# Single-residue edits to a nanobody against a SmpA/OmlA domain lipoprotein

The target is a lipoprotein SmpA/OmlA domain-containing protein from Rhodocyclales.

Target sequence: MIVVAMFALTACASHGTRFDMADVEAMQPGVTTYDEAVQKLGKPKAQNFAADGSKTVTWIYATALGARGTKIAFDKDGKMVRIMSKVE

Starting nanobody (the binder), numbered sequentially: QVQLVETGGGLVQPGGSLRLSCAASGFVFRNFAMGWARQVPGKGLEWVSYISIGGNTEYQDSVKGRFTISRDNAKSTVYLQMNSLKPEDTAVYYCATMVIFEDGEPTALSWGQGTQVTVSS

Computed backbone of the complex, before any changes:
Amino acid sequence: MIVVAMFALTACASHGTRFDMADVEAMQPGVTTYDEAVQKLGKPKAQNFAADGSKTVTWIYATALGARGTKIAFDKDGKMVRIMSKVE
Amino acid sequence: QVQLVETGGGLVQPGGSLRLSCAASGFVFRNFAMGWARQVPGKGLEWVSYISIGGNTEYQDSVKGRFTISRDNAKSTVYLQMNSLKPEDTAVYYCATMVIFEDGEPTALSWGQGTQVTVSS
């Protein structure tokens, strides 16, 4: 009981799955797929879909020490278009 | 654990002023953007103001010139000075930690419990 509470306290500031911005910057427009991005960056924080089937996907990783994030656009075929925005 | 505790709300007449404070703990305060949102009766939650890690500020159009956000990293505290208050400013005000992307869009990570501000004659 006490040990479980201690683990919960140490994890309460964490959001998302750890990823490095170097992995984001290595992605290639027209080549990298959404599924590959999920494998590298983990579960996205949010997705915004357009009527044409394209989407903008947001990833955030945050701890008590700081945060990083990226928004990446994918076309209707699930291929990366570009990095829309970052924060580090 | 992240804690955000808002204080300074209350009842004030139109044209009056209030200063809200948000005391933060459980994270490295200076490494996060901070902001205020409000829940207006009968409406959804809306952002009011945010302040970046570097101290850059943004405001909802309806509060520009009346509200001022500031932060004190030594005290791990963010403030909202609210002047020239109007009845439409009546809401529960929530403090948040957030991430501000390069395109200026904020995303909240953690929320306080809120403090009530009521502007009425």
């Amino acid at each position: 009981m006490i040990v479980v509470a201690m683990f919960a306290l140490t994890a309460c500031a964490s959001h998302g799955t750890r990823f490095d911005m170097a992995d984001v910057e290595a992605m290639q427009p027209g080549v990298t797929t959404y599924d590959e991005a999920v494998q590298k960056l983990g579960k996205p924080k949010a997705q915004n879909f357009a009527a044409d089937g394209s989407k903008t996907v947001t990833w955030i990783y945050a701890t008590a020490l700081g945060a990083r994030g990226t928004k990446i656009a994918f076309d209707k075929d699930g291929k990366m278009v570009r990095i829309m925005s970052k924060v580090e | 654990q992240v804690q955000l505790v808002e204080t300074g709300g209350g009842l004030v007449q139109p044209g009056g002023s209030l200063r809200l404070s948000c005391a933060a703990s459980g994270f490295v305060f200076r490494n996060f953007a901070m902001g205020w949102a409000r829940q207006v009766p009968g409406k959804g939650l809306e952002w009011v103001s945010y302040i970046s890690i570097g101290g850059n500020t943004e405001y909802q159009d309806s509060v520009k010139g009346r509200f001022t956000i500031s932060r004190d990293n030594a005290k791990s505290t963010v403030y909202l000075q609210m002047n020239s208050l109007k009845p439409e400013d009546t809401a529960v005000y929530y403090c948040a930690t957030m991430v501000i992307f390069e395109d200026g869009e904020p995303t909240a990570l953690s929320w306080g419990q809120g403090t009530q501000v009521t502007v009425s004659s």

All structures and effects on binding described here are computed, not measured.

## Step 1: Phe101Tyr

Phe101Tyr, in the binder's CDR3, gives a poorer predicted binder than the starting design. The phenylalanine lies against the target's strand residues Thr58, Ile60, Gly69, Thr70, Lys71, Ser85 and Lys86, and against Val87. Tyrosine adds a hydrogen bond to the target's Trp59 backbone but loses Ile60 and Ser85. Despite small packing gains elsewhere in CDR3, the hydroxyl seems to push the ring out of a close fit.

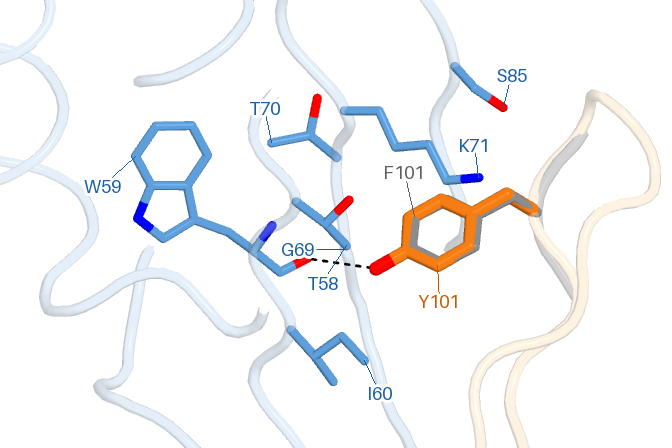
Phe101Tyr near target Thr58, Trp59, Ile60 and Ser85, with the old side chain gray, the new one orange and target residues blue. Throughout, dashed lines are the polar contacts of just the one model drawn; the text follows the consensus of the predictions, so the two can differ.

## Step 2: Thr107Ile

Thr107Ile, also in CDR3, is expected to enhance affinity and becomes the running best. Threonine rests against the target's Ile60, and isoleucine keeps that contact while also reaching the target's Lys45. Replacing a hydroxyl with hydrocarbon plausibly suits the nonpolar Ile60 side chain.

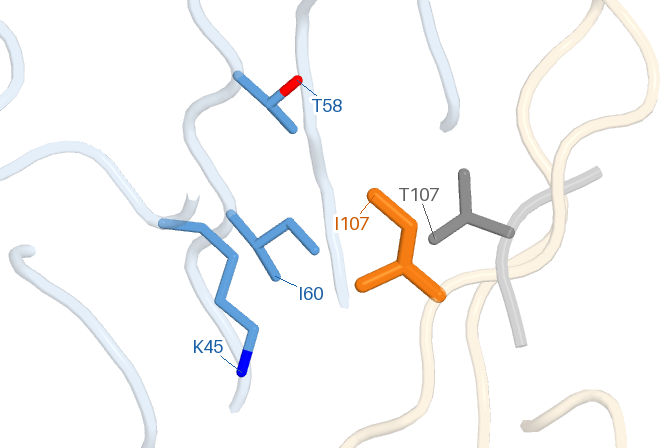
Thr107Ile beside target Lys45, Thr58 and Ile60.

## Step 3: Gly26Trp

With Gly26Trp in CDR1, the score is essentially unchanged, and the edit is not kept. Glycine only grazes the target's Ala13 and Ala64, and tryptophan only grazes Ala64. The large ring apparently finds little surface to cover.

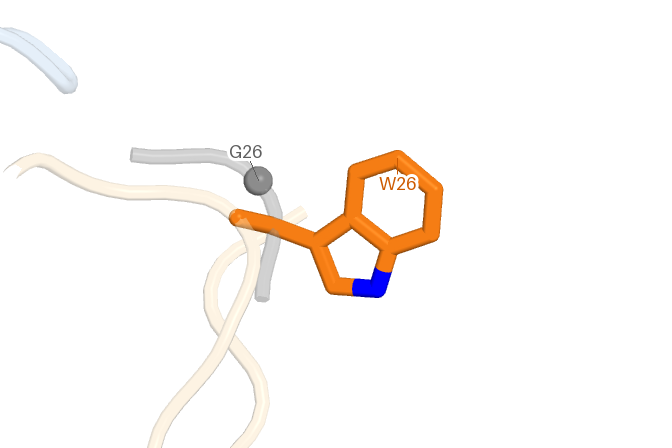
Gly26Trp, with no target residue close enough to be drawn.

## Step 4: Ile107Val

Ile107Val in CDR3 yields a predicted binder comparable to the running best, so isoleucine stays. The shorter valine still meets the target's Ile60 but no longer reaches Lys45. This suggests that the gain over threonine comes from a nonpolar partner for Ile60, with Lys45 adding little.

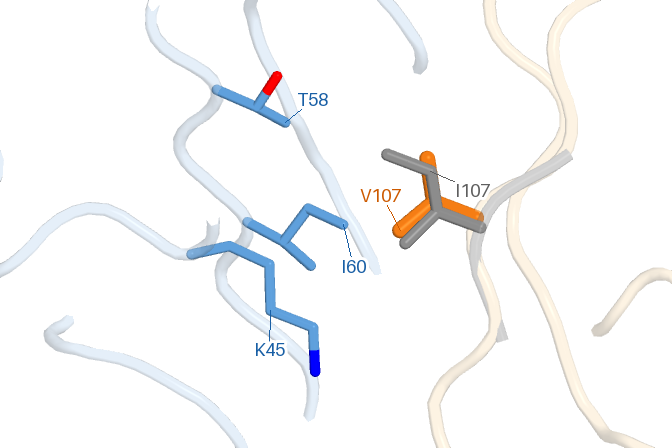
Ile107Val next to target Lys45, Thr58 and Ile60.

## Step 5: Phe101Trp

The CDR3 edit Phe101Trp is far inferior to the running best by the score. Tryptophan touches the same target residues as phenylalanine, but the binder's nearby Asp103 loses its packing and backbone hydrogen bond with the target's Ser85. The larger ring may displace the loop, although the contacts alone do not explain so large a drop.

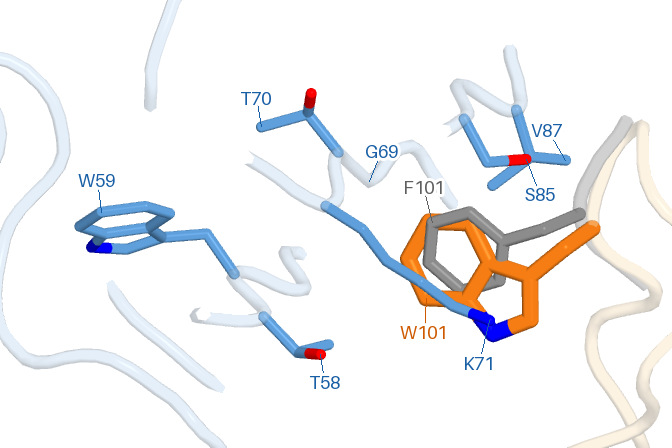
Phe101Trp among target Thr58, Trp59, Lys71, Ser85 and Val87.

## Step 6: Glu105Asp

Glu105Asp is expected to leave affinity about the same, and the running best keeps its glutamate. Either acid at this CDR3 position lies against the target's Lys71 and forms a salt bridge with it. The flexible lysine can presumably adjust to the shorter side chain.

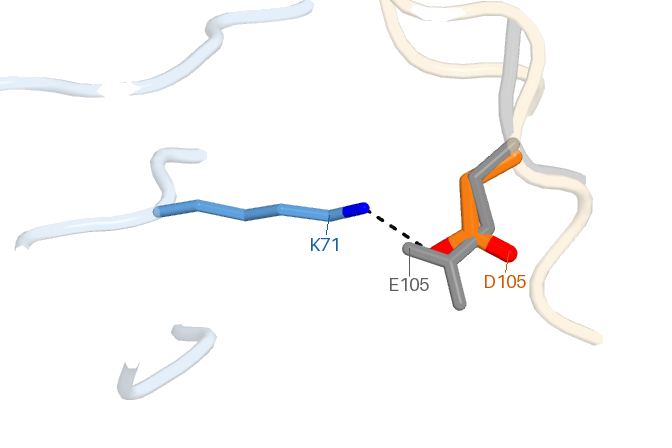
Glu105Asp with target Lys71.

## Step 7: Glu102Tyr

Placing tyrosine in CDR3 with Glu102Tyr makes a poorer predicted binder than the running best. The residue's backbone keeps its hydrogen bonds to the target's Ser85 and to the Lys86 backbone, but the glutamate's packing against Lys86 is lost. A bulky ring may be hard to accommodate at this strand edge, and it makes no new contact.

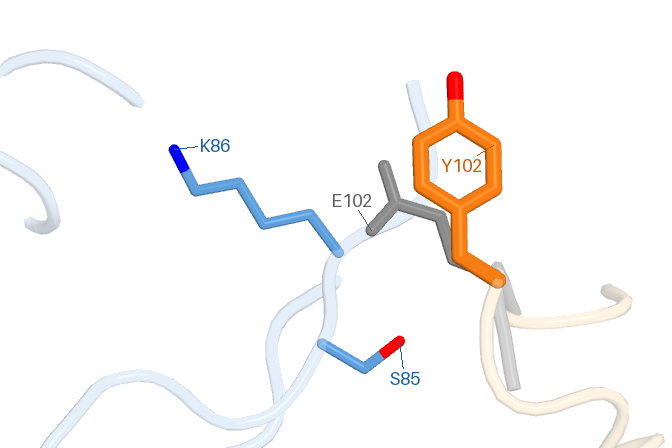
Glu102Tyr alongside target Ser85 and Lys86.

## Step 8: Phe101Asp

Phe101Asp is expected to reduce affinity sharply relative to the running best. The complex can no longer be modelled reliably, so no contacts can be assigned to the aspartate. A short, charged side chain in this CDR3 position probably cannot replace the ring's broad cover of the target's strands, and would be costly to bury.

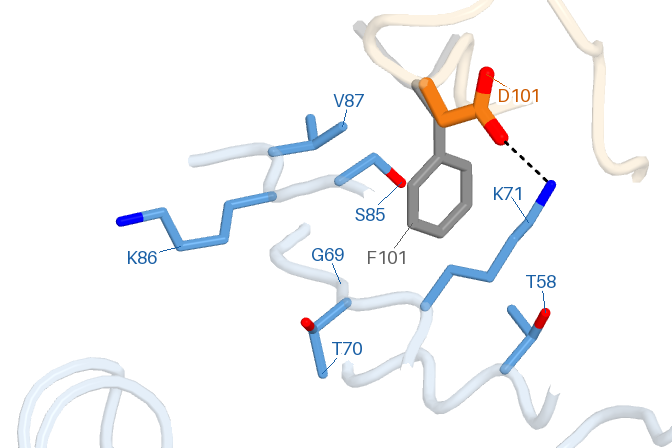
Phe101Asp with target Thr58, Gly69, Lys71, Ser85 and Val87.

## Step 9: Ser110Glu

By the score, Ser110Glu at the end of CDR3 is level with the running best, and it is not carried forward. Serine only brushes the target's Ala11 and Cys12, whereas glutamate forms a hydrogen bond to the target's His15. Such a bond may do little more than replace bonds to water.

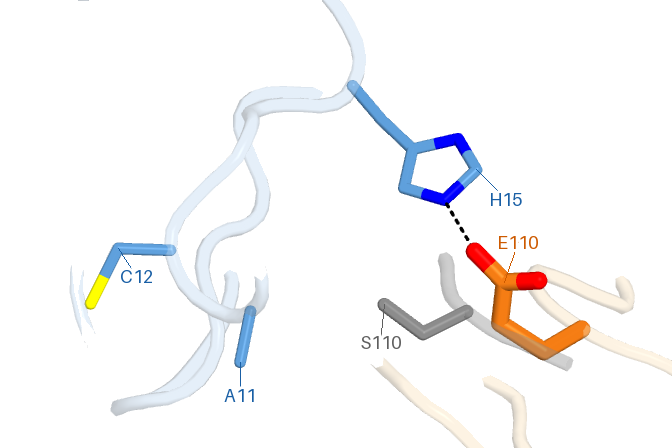
Ser110Glu near target Ala11, Cys12 and His15.

## Step 10: Phe101Glu

Phe101Glu in CDR3 produces a much poorer predicted binder than the running best. As with aspartate, the binder's placement on the target becomes uncertain. Neither the longer acid nor the nearness of the target's Lys71 makes up for the missing ring, which suggests that this site depends on nonpolar packing.

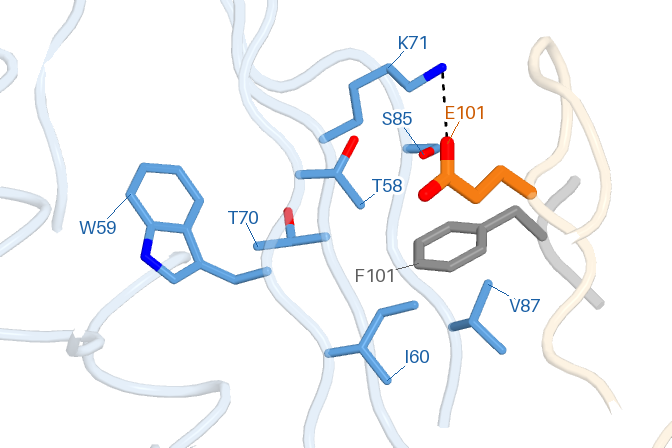
Phe101Glu with target Thr58, Ile60, Lys71, Ser85 and Val87.

## Step 11: Ala108Val

No clear change in predicted affinity follows from Ala108Val, so the running best stands. Both residues at this CDR3 position make only glancing contact with the target's Lys45. The binder's Leu109 loses contact with the target's Ile60, apparently at little cost.

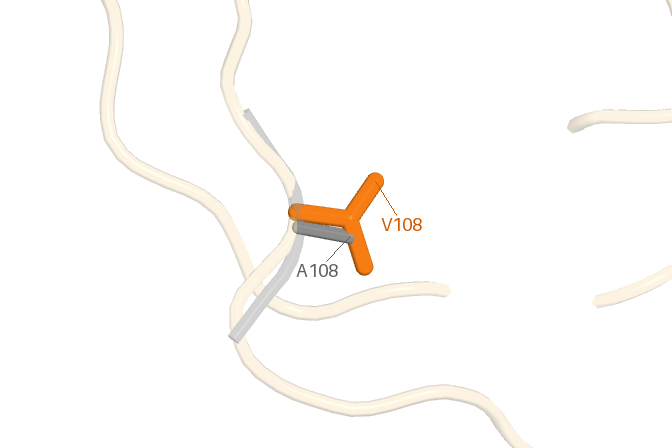
Ala108Val, with no target residue near enough to be shown.

## Step 12: Asp103Trp

The design carrying Asp103Trp in CDR3 is inferior to the running best by the score. Aspartate forms a salt bridge with the target's Lys71, lies against Ser85 and hydrogen-bonds to it through its backbone. Tryptophan trades all of this for contact with the target's Met84. The binder's Phe101 and Glu102 also lose their contacts with the target's Lys86, so the cost probably reflects both the missing charge and a shifted loop.

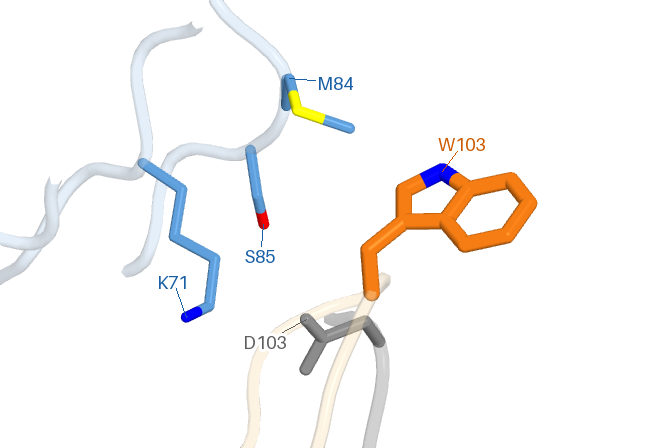
Asp103Trp beside target Lys71, Met84 and Ser85.

## Step 13: Glu102Ser

Glu102Ser in CDR3 gives a better predicted binder and joins Thr107Ile in the new running best. Serine keeps the backbone pairing with the target's Lys86, adds a side-chain hydrogen bond to that residue's backbone and touches the target's Glu88. The binder's Ile100 also gains a backbone pairing with Glu88. These gains appear to outweigh the loss of packing against Lys86, of the backbone bonds from binder positions 102 and 103 to the target's Ser85, and of Leu109's contact with the target's Ile60. Unlike tyrosine, the small serine probably lets CDR3 settle along the strand edge.

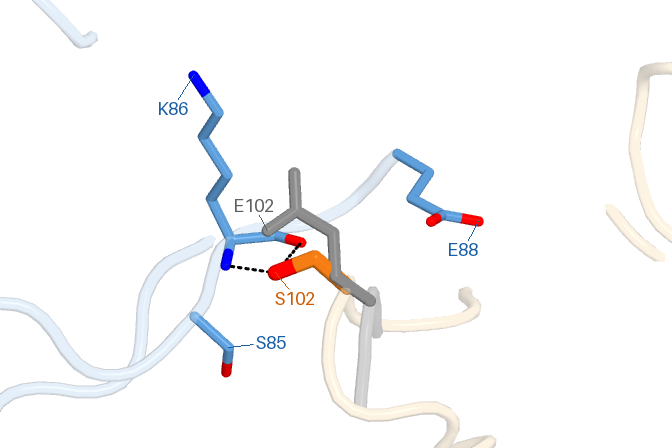
Glu102Ser alongside target Ser85, Lys86 and Glu88.

## Step 14: Phe101Leu

A large reduction in affinity is expected from Phe101Leu in CDR3, relative to the running best. Of the ring's target partners, leucine retains only Lys71 and Val87, and the binder's Ile100 loses its backbone pairing with the target's Glu88. A new backbone bond from binder Val2 to target Ala11 and contact between binder Ile107 and target Lys45 do not compensate. Nonpolar character alone seems insufficient without the ring's flat shape.

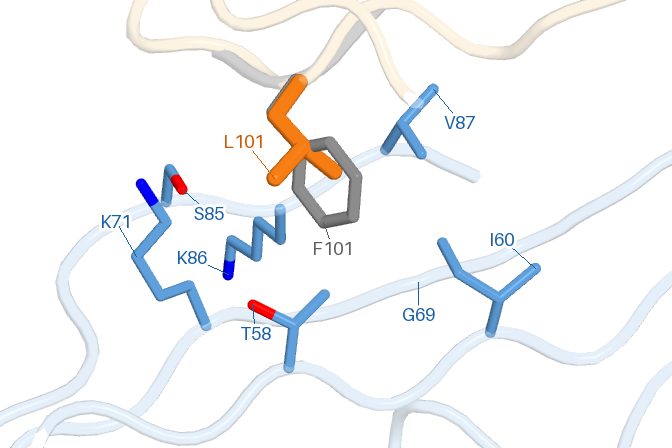
Phe101Leu among target Thr58, Ile60, Lys71, Ser85 and Val87.

## Step 15: Leu109Gln

Leu109Gln, late in CDR3, leaves the design far inferior to the running best by the score. Leucine rests against the target's His15 and hydrogen-bonds to it through its backbone. Glutamine loses both interactions and only skims the target's His15, Ile60 and Ala62. Leucine's nonpolar side chain probably seats this part of the loop against the histidine ring.

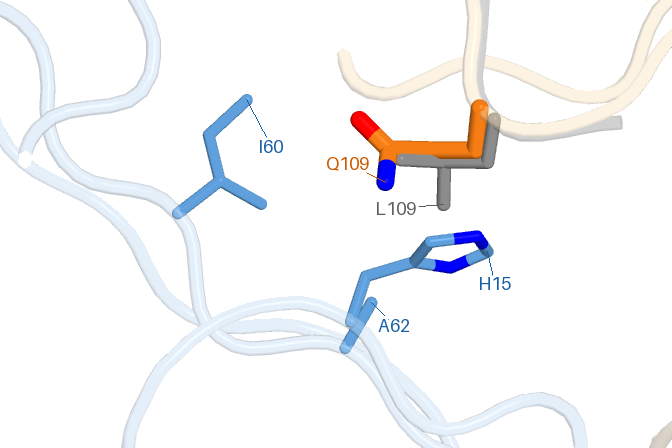
Leu109Gln near target His15, Ile60 and Ala62.

## Step 16: Phe32Ile

In CDR1, Phe32Ile makes a poorer predicted binder than the running best. Phenylalanine covers the target's turn at Ala64, Leu65 and Gly66, whereas isoleucine only brushes the target's Ala67. The shorter, branched side chain seems unable to span the turn, and a new contact between binder Val99 and target Ile60 does not offset the loss.

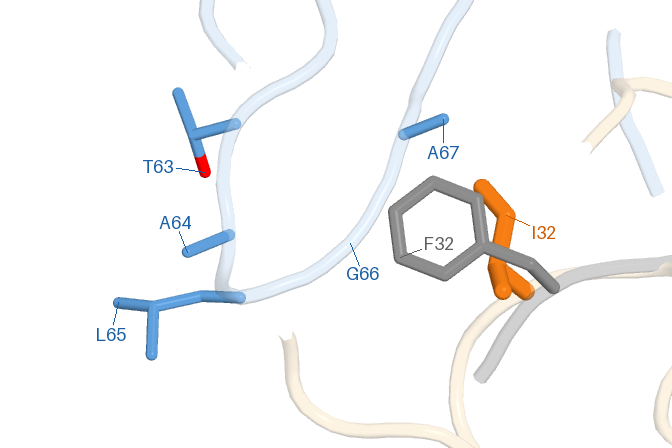
Phe32Ile beside target Ala64, Leu65, Gly66 and Ala67.

## The final design and what the target favors

The best design overall carries Thr107Ile and Glu102Ser. It is a far better predicted binder than the starting design, and its interface is modelled with confidence.

Final sequence: QVQLVETGGGLVQPGGSLRLSCAASGFVFRNFAMGWARQVPGKGLEWVSYISIGGNTEYQDSVKGRFTISRDNAKSTVYLQMNSLKPEDTAVYYCATMVIFSDGEPIALSWGQGTQVTVSS

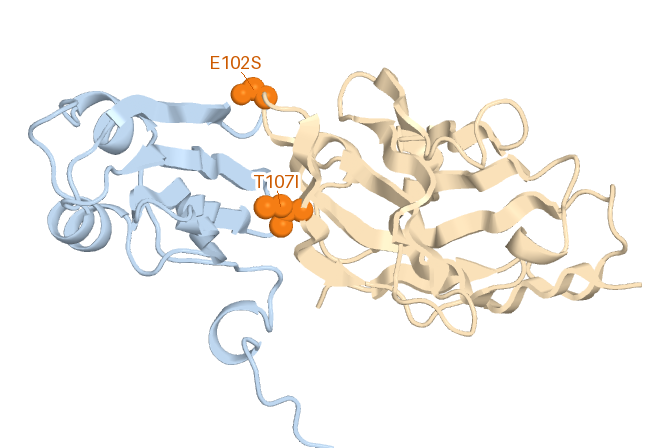
The whole final complex, with the target pale blue, the binder pale orange and the side chains that differ from the start as orange spheres.

The predictions favor a CDR3 anchored by Phe101 across the target's strands. Every replacement tried there is poorer: tyrosine plainly, and tryptophan, leucine and both acids by a wide margin. They also favor the binder's Leu109 against the target's His15, isoleucine or valine at binder position 107 against the target's Ile60, and the binder's Phe32 over the target's Ala64–Gly66 turn.

Along the strand edge, the predictions favor a small serine at binder position 102, which accompanies backbone pairing with the target's Lys86 and Glu88. The binder's Asp103 and either acid at 105 complement the target's Lys71. Enlarging the side chains at binder positions 26, 108 and 110 brings no predicted gain. The changes to avoid, on these predictions, are any departure from the phenyl ring at 101, bulky aromatics at 102 or 103, a polar residue such as glutamine at 109, and loss of the ring at 32.